# Changing a nanobody against UPF0213 protein OK023_01060

The target was UPF0213 protein OK023_01060 from Pseudomonadota.

Target sequence: MTDSSWYLYMLRLPSGALYTGITTDVMRRVRQHQAGKGAKALRGKGELVLAFHCQVGDRSTALKLEYQIKQLNKKQKERLVTAPPLSLEYLLPVAKND

Starting nanobody, numbered sequentially: EVQLVESGGGVVQPGGSLRLSCAASGFISDRDIMYWYRQAAGIERELIASIGRGDSTVYADSVKGRFTISRDNSENTMYLQMNSLRAEDTGLYYCVKLEVSGDDGPPPHLVWGQGTLVTVSS

All structures and binding effects here were computed, so experiments might show something different.

## Design 1: I33L, V58I, L98I

With I33L, V58I and L98I, the nanobody was predicted to bind far more weakly than the starting baseline. Its Ile33 had rested on target His53, Leu98 on target Ala51, and Val58 among target Tyr7, Val26, Met27 and His53. The variant had no reliable pose despite staying hydrophobic, suggesting that side-chain shape mattered.

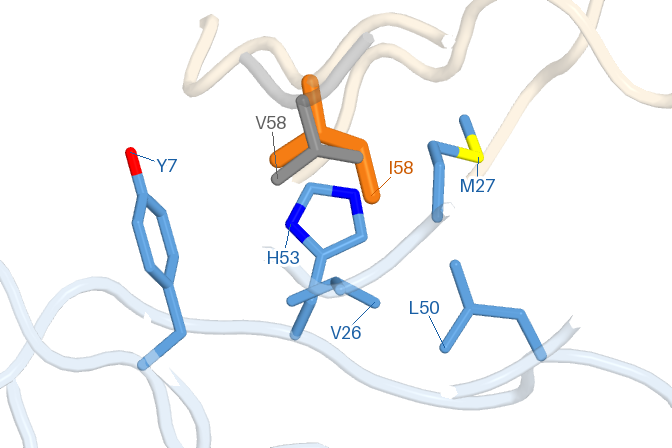
V58I, with the old side chain in gray, the new in orange, and target residues including Tyr7, Met27 and His53 in blue. Throughout, dashed lines are the polar contacts of just the one model drawn; a bond that most other predictions lack is treated as absent in the text.

## Design 2: S101Y, L110V

S101Y and L110V in CDR3 made predicted binding much weaker. Ser101 had only grazed target Thr82, while Leu110 had packed against target Val49. Valine may have been too short or tyrosine too bulky, but the complex was too uncertain to tell.

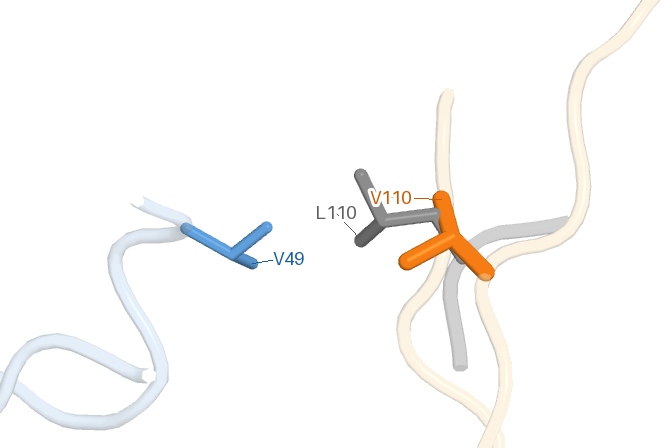
L110V laid onto the baseline pose, beside target Val49.

## Design 3: R53F, V58N

The CDR2 pair R53F and V58N was predicted to bind far more weakly, with no dependable placement. Arg53 had lain along target Pro84, Pro85 and Leu86, hydrogen bonding to the Pro85 backbone. Phenylalanine could not supply that bond, and asparagine made the well-packed position 58 polar, so either could have hurt.

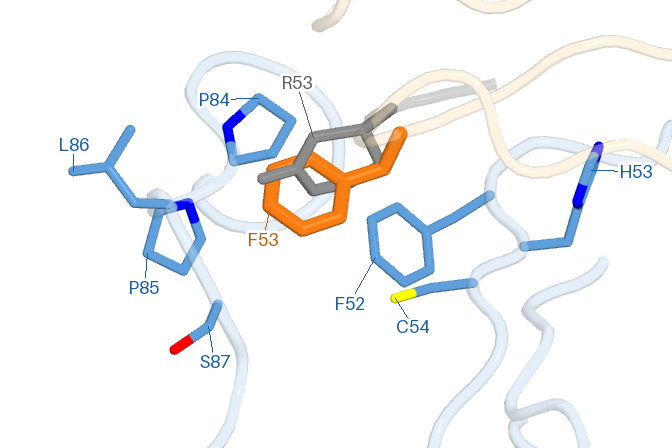
R53F by target Pro84, Pro85 and Leu86.

## Design 4: R53I, Y59F, L110F

Combining R53I, Y59F and L110F weakened predicted binding. The changes removed arginine's hydrogen-bonding group, took the hydroxyl from a tyrosine that had skimmed target Asp25 and Met27, and enlarged the residue facing target Val49. Without a trustworthy pose, the cause stayed open.

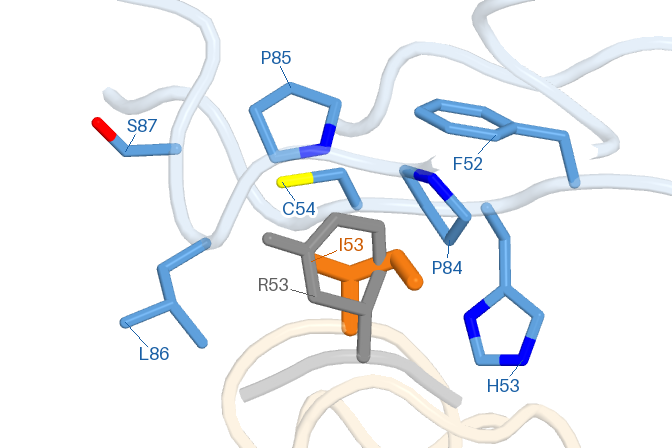
R53I near target Pro84, Pro85 and Leu86.

## Design 5: V58A

V58A alone was predicted to bind much more weakly. Valine's branched side chain had reached target Tyr7, Val26, Met27 and His53 at once. No clear binding mode emerged for alanine, which probably left this largely hydrophobic patch underfilled.

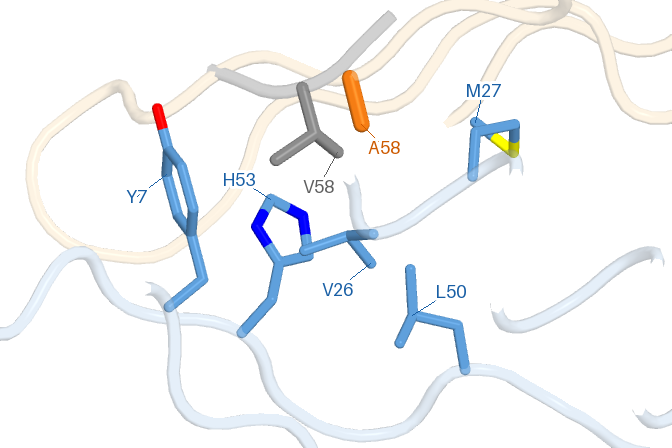
V58A among target Tyr7, Val26, Met27 and His53.

## Design 6: P108L, L110T

Predicted binding was far weaker after P108L and L110T, and the pose was unresolved. Pro108 had brushed target Arg12, and Leu110 had covered target Val49. Losing proline may have loosened CDR3, while the smaller, polar threonine was plausibly a poor partner for valine.

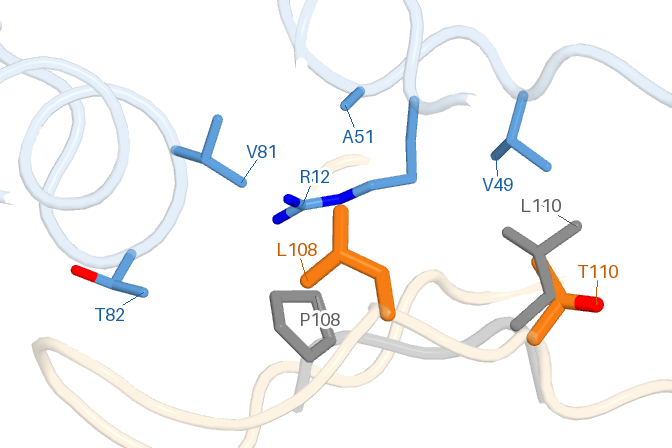
P108L and L110T with target Arg12 and Val49.

## Design 7: I33V, L98N, D103S

The nanobody carrying I33V, L98N and D103S was predicted to bind much more weakly and could not be placed reliably. Asp103 had lacked a steady partner, so the likelier costs were shortening Ile33 against target His53 and putting an amide opposite the methyl group of target Ala51.

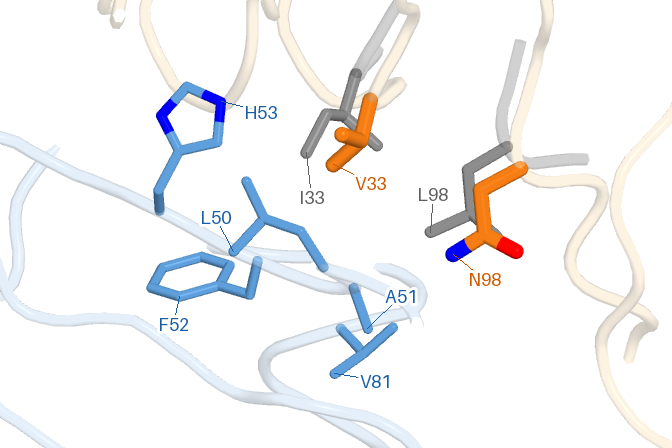
I33V and L98N near target Ala51 and His53.

## Design 8: S56Y

S56Y sharply weakened predicted binding. Ser56 in CDR2 had hydrogen bonded to target His53. Tyrosine holds its hydroxyl much farther out, so it probably lost that bond or crowded the site, though no firm pose confirmed this.

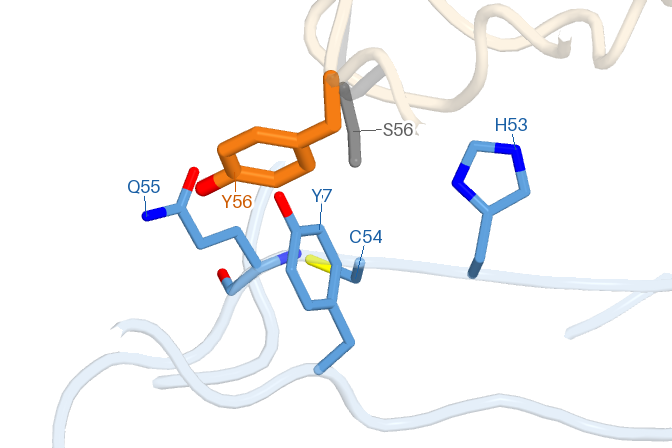
S56Y overlaid on the baseline pose, with target Tyr7, His53 and Gln55.

## Design 9: L98M

With L98M, the nanobody was predicted to bind more tightly. Met98 in CDR3 kept leucine's contact with target Ala51, and framework Leu47 gained packing against target Leu50. The flexible, unbranched methionine may have let the surfaces settle together while remaining nonpolar. This became the baseline.

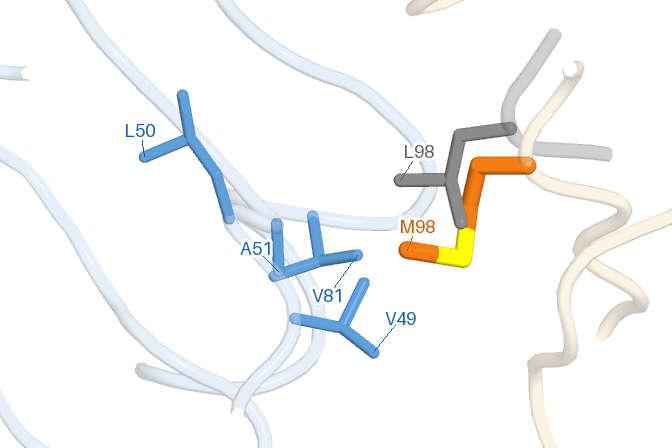
L98M beside target Val49, Leu50 and Ala51.

## Design 10: R53E

Adding R53E gave far weaker predicted binding than the Met98 baseline. There, Arg53 had packed along target Pro84 to Leu86 and bonded to the Pro84 backbone. The variant's placement was uncertain, but glutamate is shorter and cannot donate a hydrogen bond to a backbone carbonyl, a plausible reason for the loss.

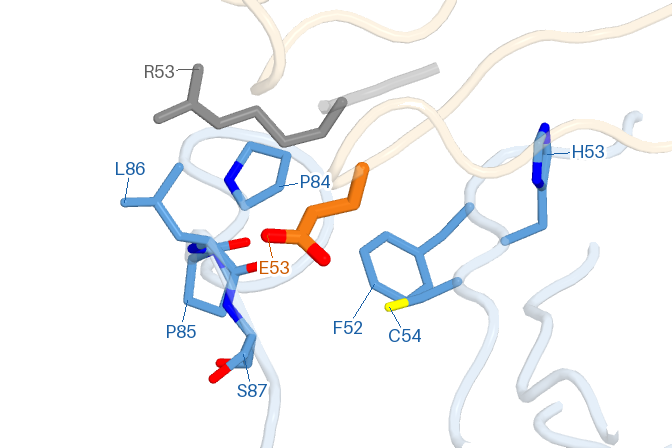
R53E next to target Pro84, Pro85 and Leu86.

## Design 11: Y59R, D103P, P108T

Together, Y59R, D103P and P108T were predicted to weaken binding greatly. The original residues had only light contacts: Tyr59 with target Asp25 and Met27, Asp103 with target Lys75, and Pro108 with target Arg12. These did not explain the loss, and no credible pose emerged. Adding one proline and removing another may have reshaped CDR3.

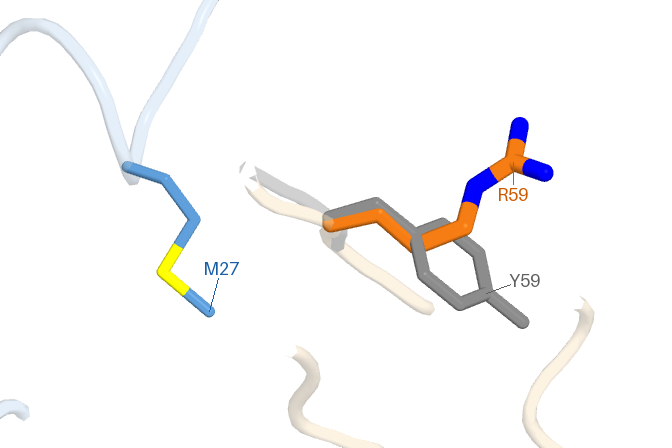
Y59R beside target Met27.

## Design 12: V58I, S101R, H109D

The V58I, S101R and H109D variant was predicted to bind far more weakly. Ile58 kept valine's partners, Arg101 just reached target Thr82, and position 109 still had no steady contact. Although Pro108 gained packing on target Thr82, Tyr35 lost its packing on target Leu50, and Arg53 and Ser56 lost their hydrogen bonds to target Pro84 and His53. The larger isoleucine may have nudged the interface out of register.

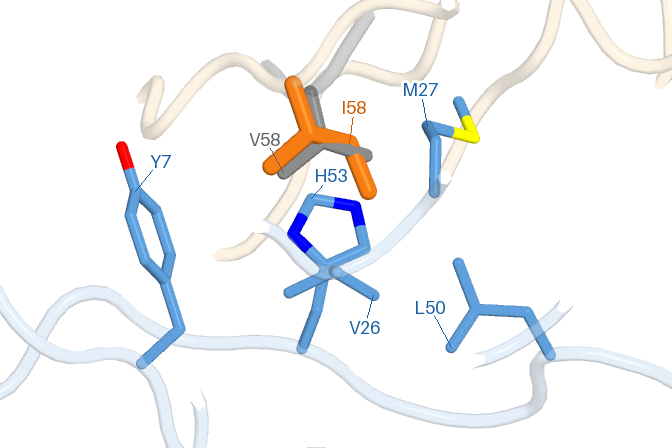
V58I with target Tyr7, Met27, Leu50 and His53.

## Design 13: Y35F, V100N

Y35F with V100N led to weaker predicted binding. Phe35 in CDR1 still lay against target Leu50 but lost tyrosine's bond to its backbone, while Asn100 kept valine's contact with target Thr82. Leu47 came off target Leu50, and Arg53 moved its backbone bond from target Pro84 to Leu86 and picked up target Phe52. The missing hydroxyl was a likely cost, though it was not tested alone.

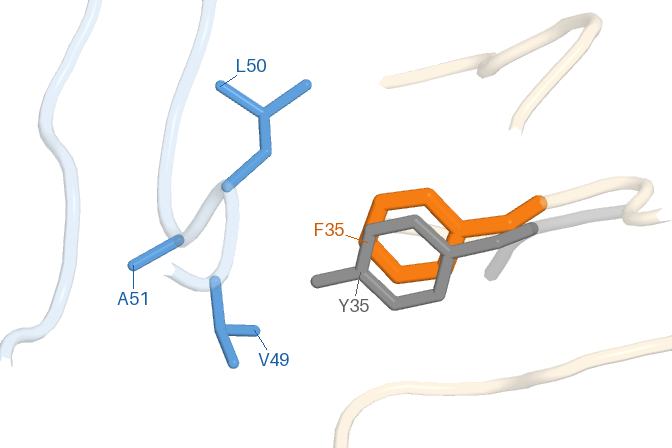
Y35F by target Val49, Leu50 and Ala51.

## Design 14: S56N, V58I, D103E

After S56N, V58I and D103E, the nanobody was predicted to bind much more weakly. Asn56 traded serine's hydrogen bond to target His53 for glancing contacts, and Glu103 lost a faint touch on target Lys75. As in design 12, Ile58 kept its neighbors while Tyr35 lost packing on target Leu50, hinting that this part of CDR2 had little spare room.

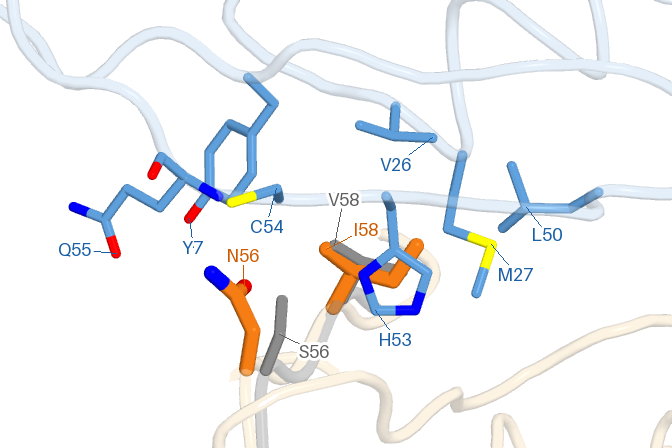
V58I and S56N near target Tyr7, Met27, His53 and Gln55.

## Design 15: R31I, V100N, P108Y

R31I, V100N and P108Y produced tighter predicted binding. Where proline had merely grazed target Arg12, Tyr108 packed against target Arg12 and Val49. Ile31 in CDR1 kept arginine's contact with target Pro84 but not Ala83, and Asn100 stayed on target Thr82. The ring's broad surface offered a plausible explanation, although no change was isolated. All three entered the baseline.

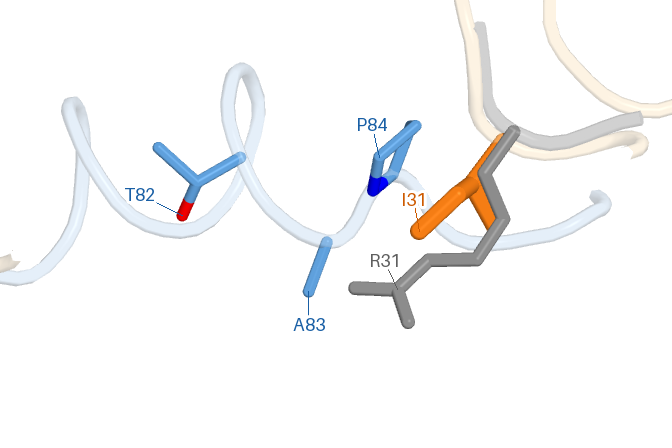
R31I beside target Thr82, Ala83 and Pro84.

## Design 16: V58N

On its own, V58N was predicted to bind far more weakly, leaving no convincing pose. Asparagine is close to valine in size, so its polarity and shape probably suited the patch of target Tyr7, Val26, Met27 and His53 poorly. Burying an amide is costly unless it finds hydrogen-bond partners.

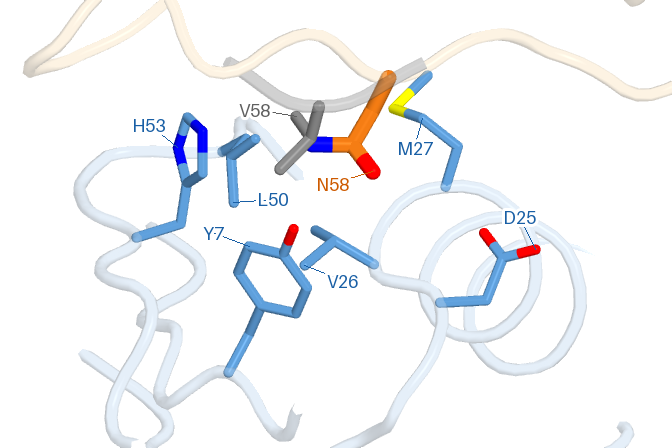
V58N among target Tyr7, Val26, Met27 and His53.

## Design 17: S101R, Y108W

With S101R and Y108W, the nanobody was predicted to bind more tightly, and both changes joined the baseline. Trp108 covered target Arg12 and Val49 as tyrosine had, and position 101 had no stable contact before or after. A larger ring may have helped, but the unchanged contacts did not explain the gain.

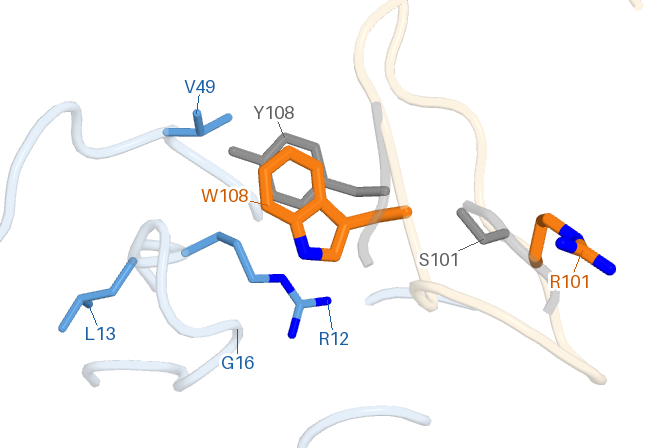
Y108W and S101R with target Arg12, Leu13 and Val49.

## Design 18: I31V, P107R, W108Y

I31V, P107R and W108Y left predicted binding about the same, so the baseline stayed. Val31 still met target Pro84, Arg107 found no steadier partner than proline had, and Tyr108 retained target Arg12 and Val49. Either ring seemed workable at 108, which cautioned against crediting tryptophan alone for the previous gain.

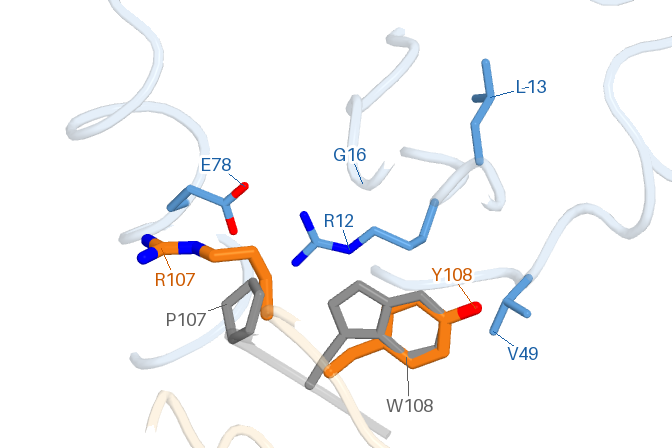
W108Y and P107R with target Arg12, Val49 and Glu78.

## The resulting nanobody and the target's preferences

Design 17 was the best overall. Carrying R31I, L98M, V100N, S101R and P108W, it was predicted to bind far more tightly than the start.

Final sequence: EVQLVESGGGVVQPGGSLRLSCAASGFISDIDIMYWYRQAAGIERELIASIGRGDSTVYADSVKGRFTISRDNSENTMYLQMNSLRAEDTGLYYCVKMENRGDDGPPWHLVWGQGTLVTVSS

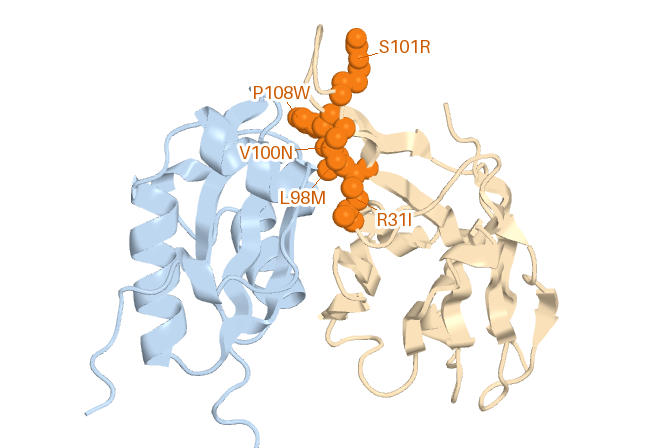
The final complex, with the target in pale blue, the nanobody in pale orange and the changed side chains as orange spheres.

The predictions favored preserving the nanobody's CDR2: a compact, hydrophobic valine at 58, a small hydroxyl at 56 for target His53, and arginine at 53 to pack along and bond to the target's Pro84 to Leu86 loop. Less directly, they supported Tyr35 for the target's Leu50 backbone and Leu110 for target Val49. Ser50 also bonded to target His53, and framework Arg45, Asp61 and Lys64 formed salt bridges with target Glu47, Arg28 and Asp25, respectively, but these were never varied.

In CDR3, the predictions favored flexible, nonpolar methionine at 98 against target Ala51 and, alongside other changes, an aromatic ring at 108 over target Arg12 and Val49. They disfavored a smaller or polar residue at 58, a bulky ring at 56 and a negative charge at 53. Every design with Ile58 or a replacement for Leu110 was also predicted to bind more weakly, although those changes never came alone.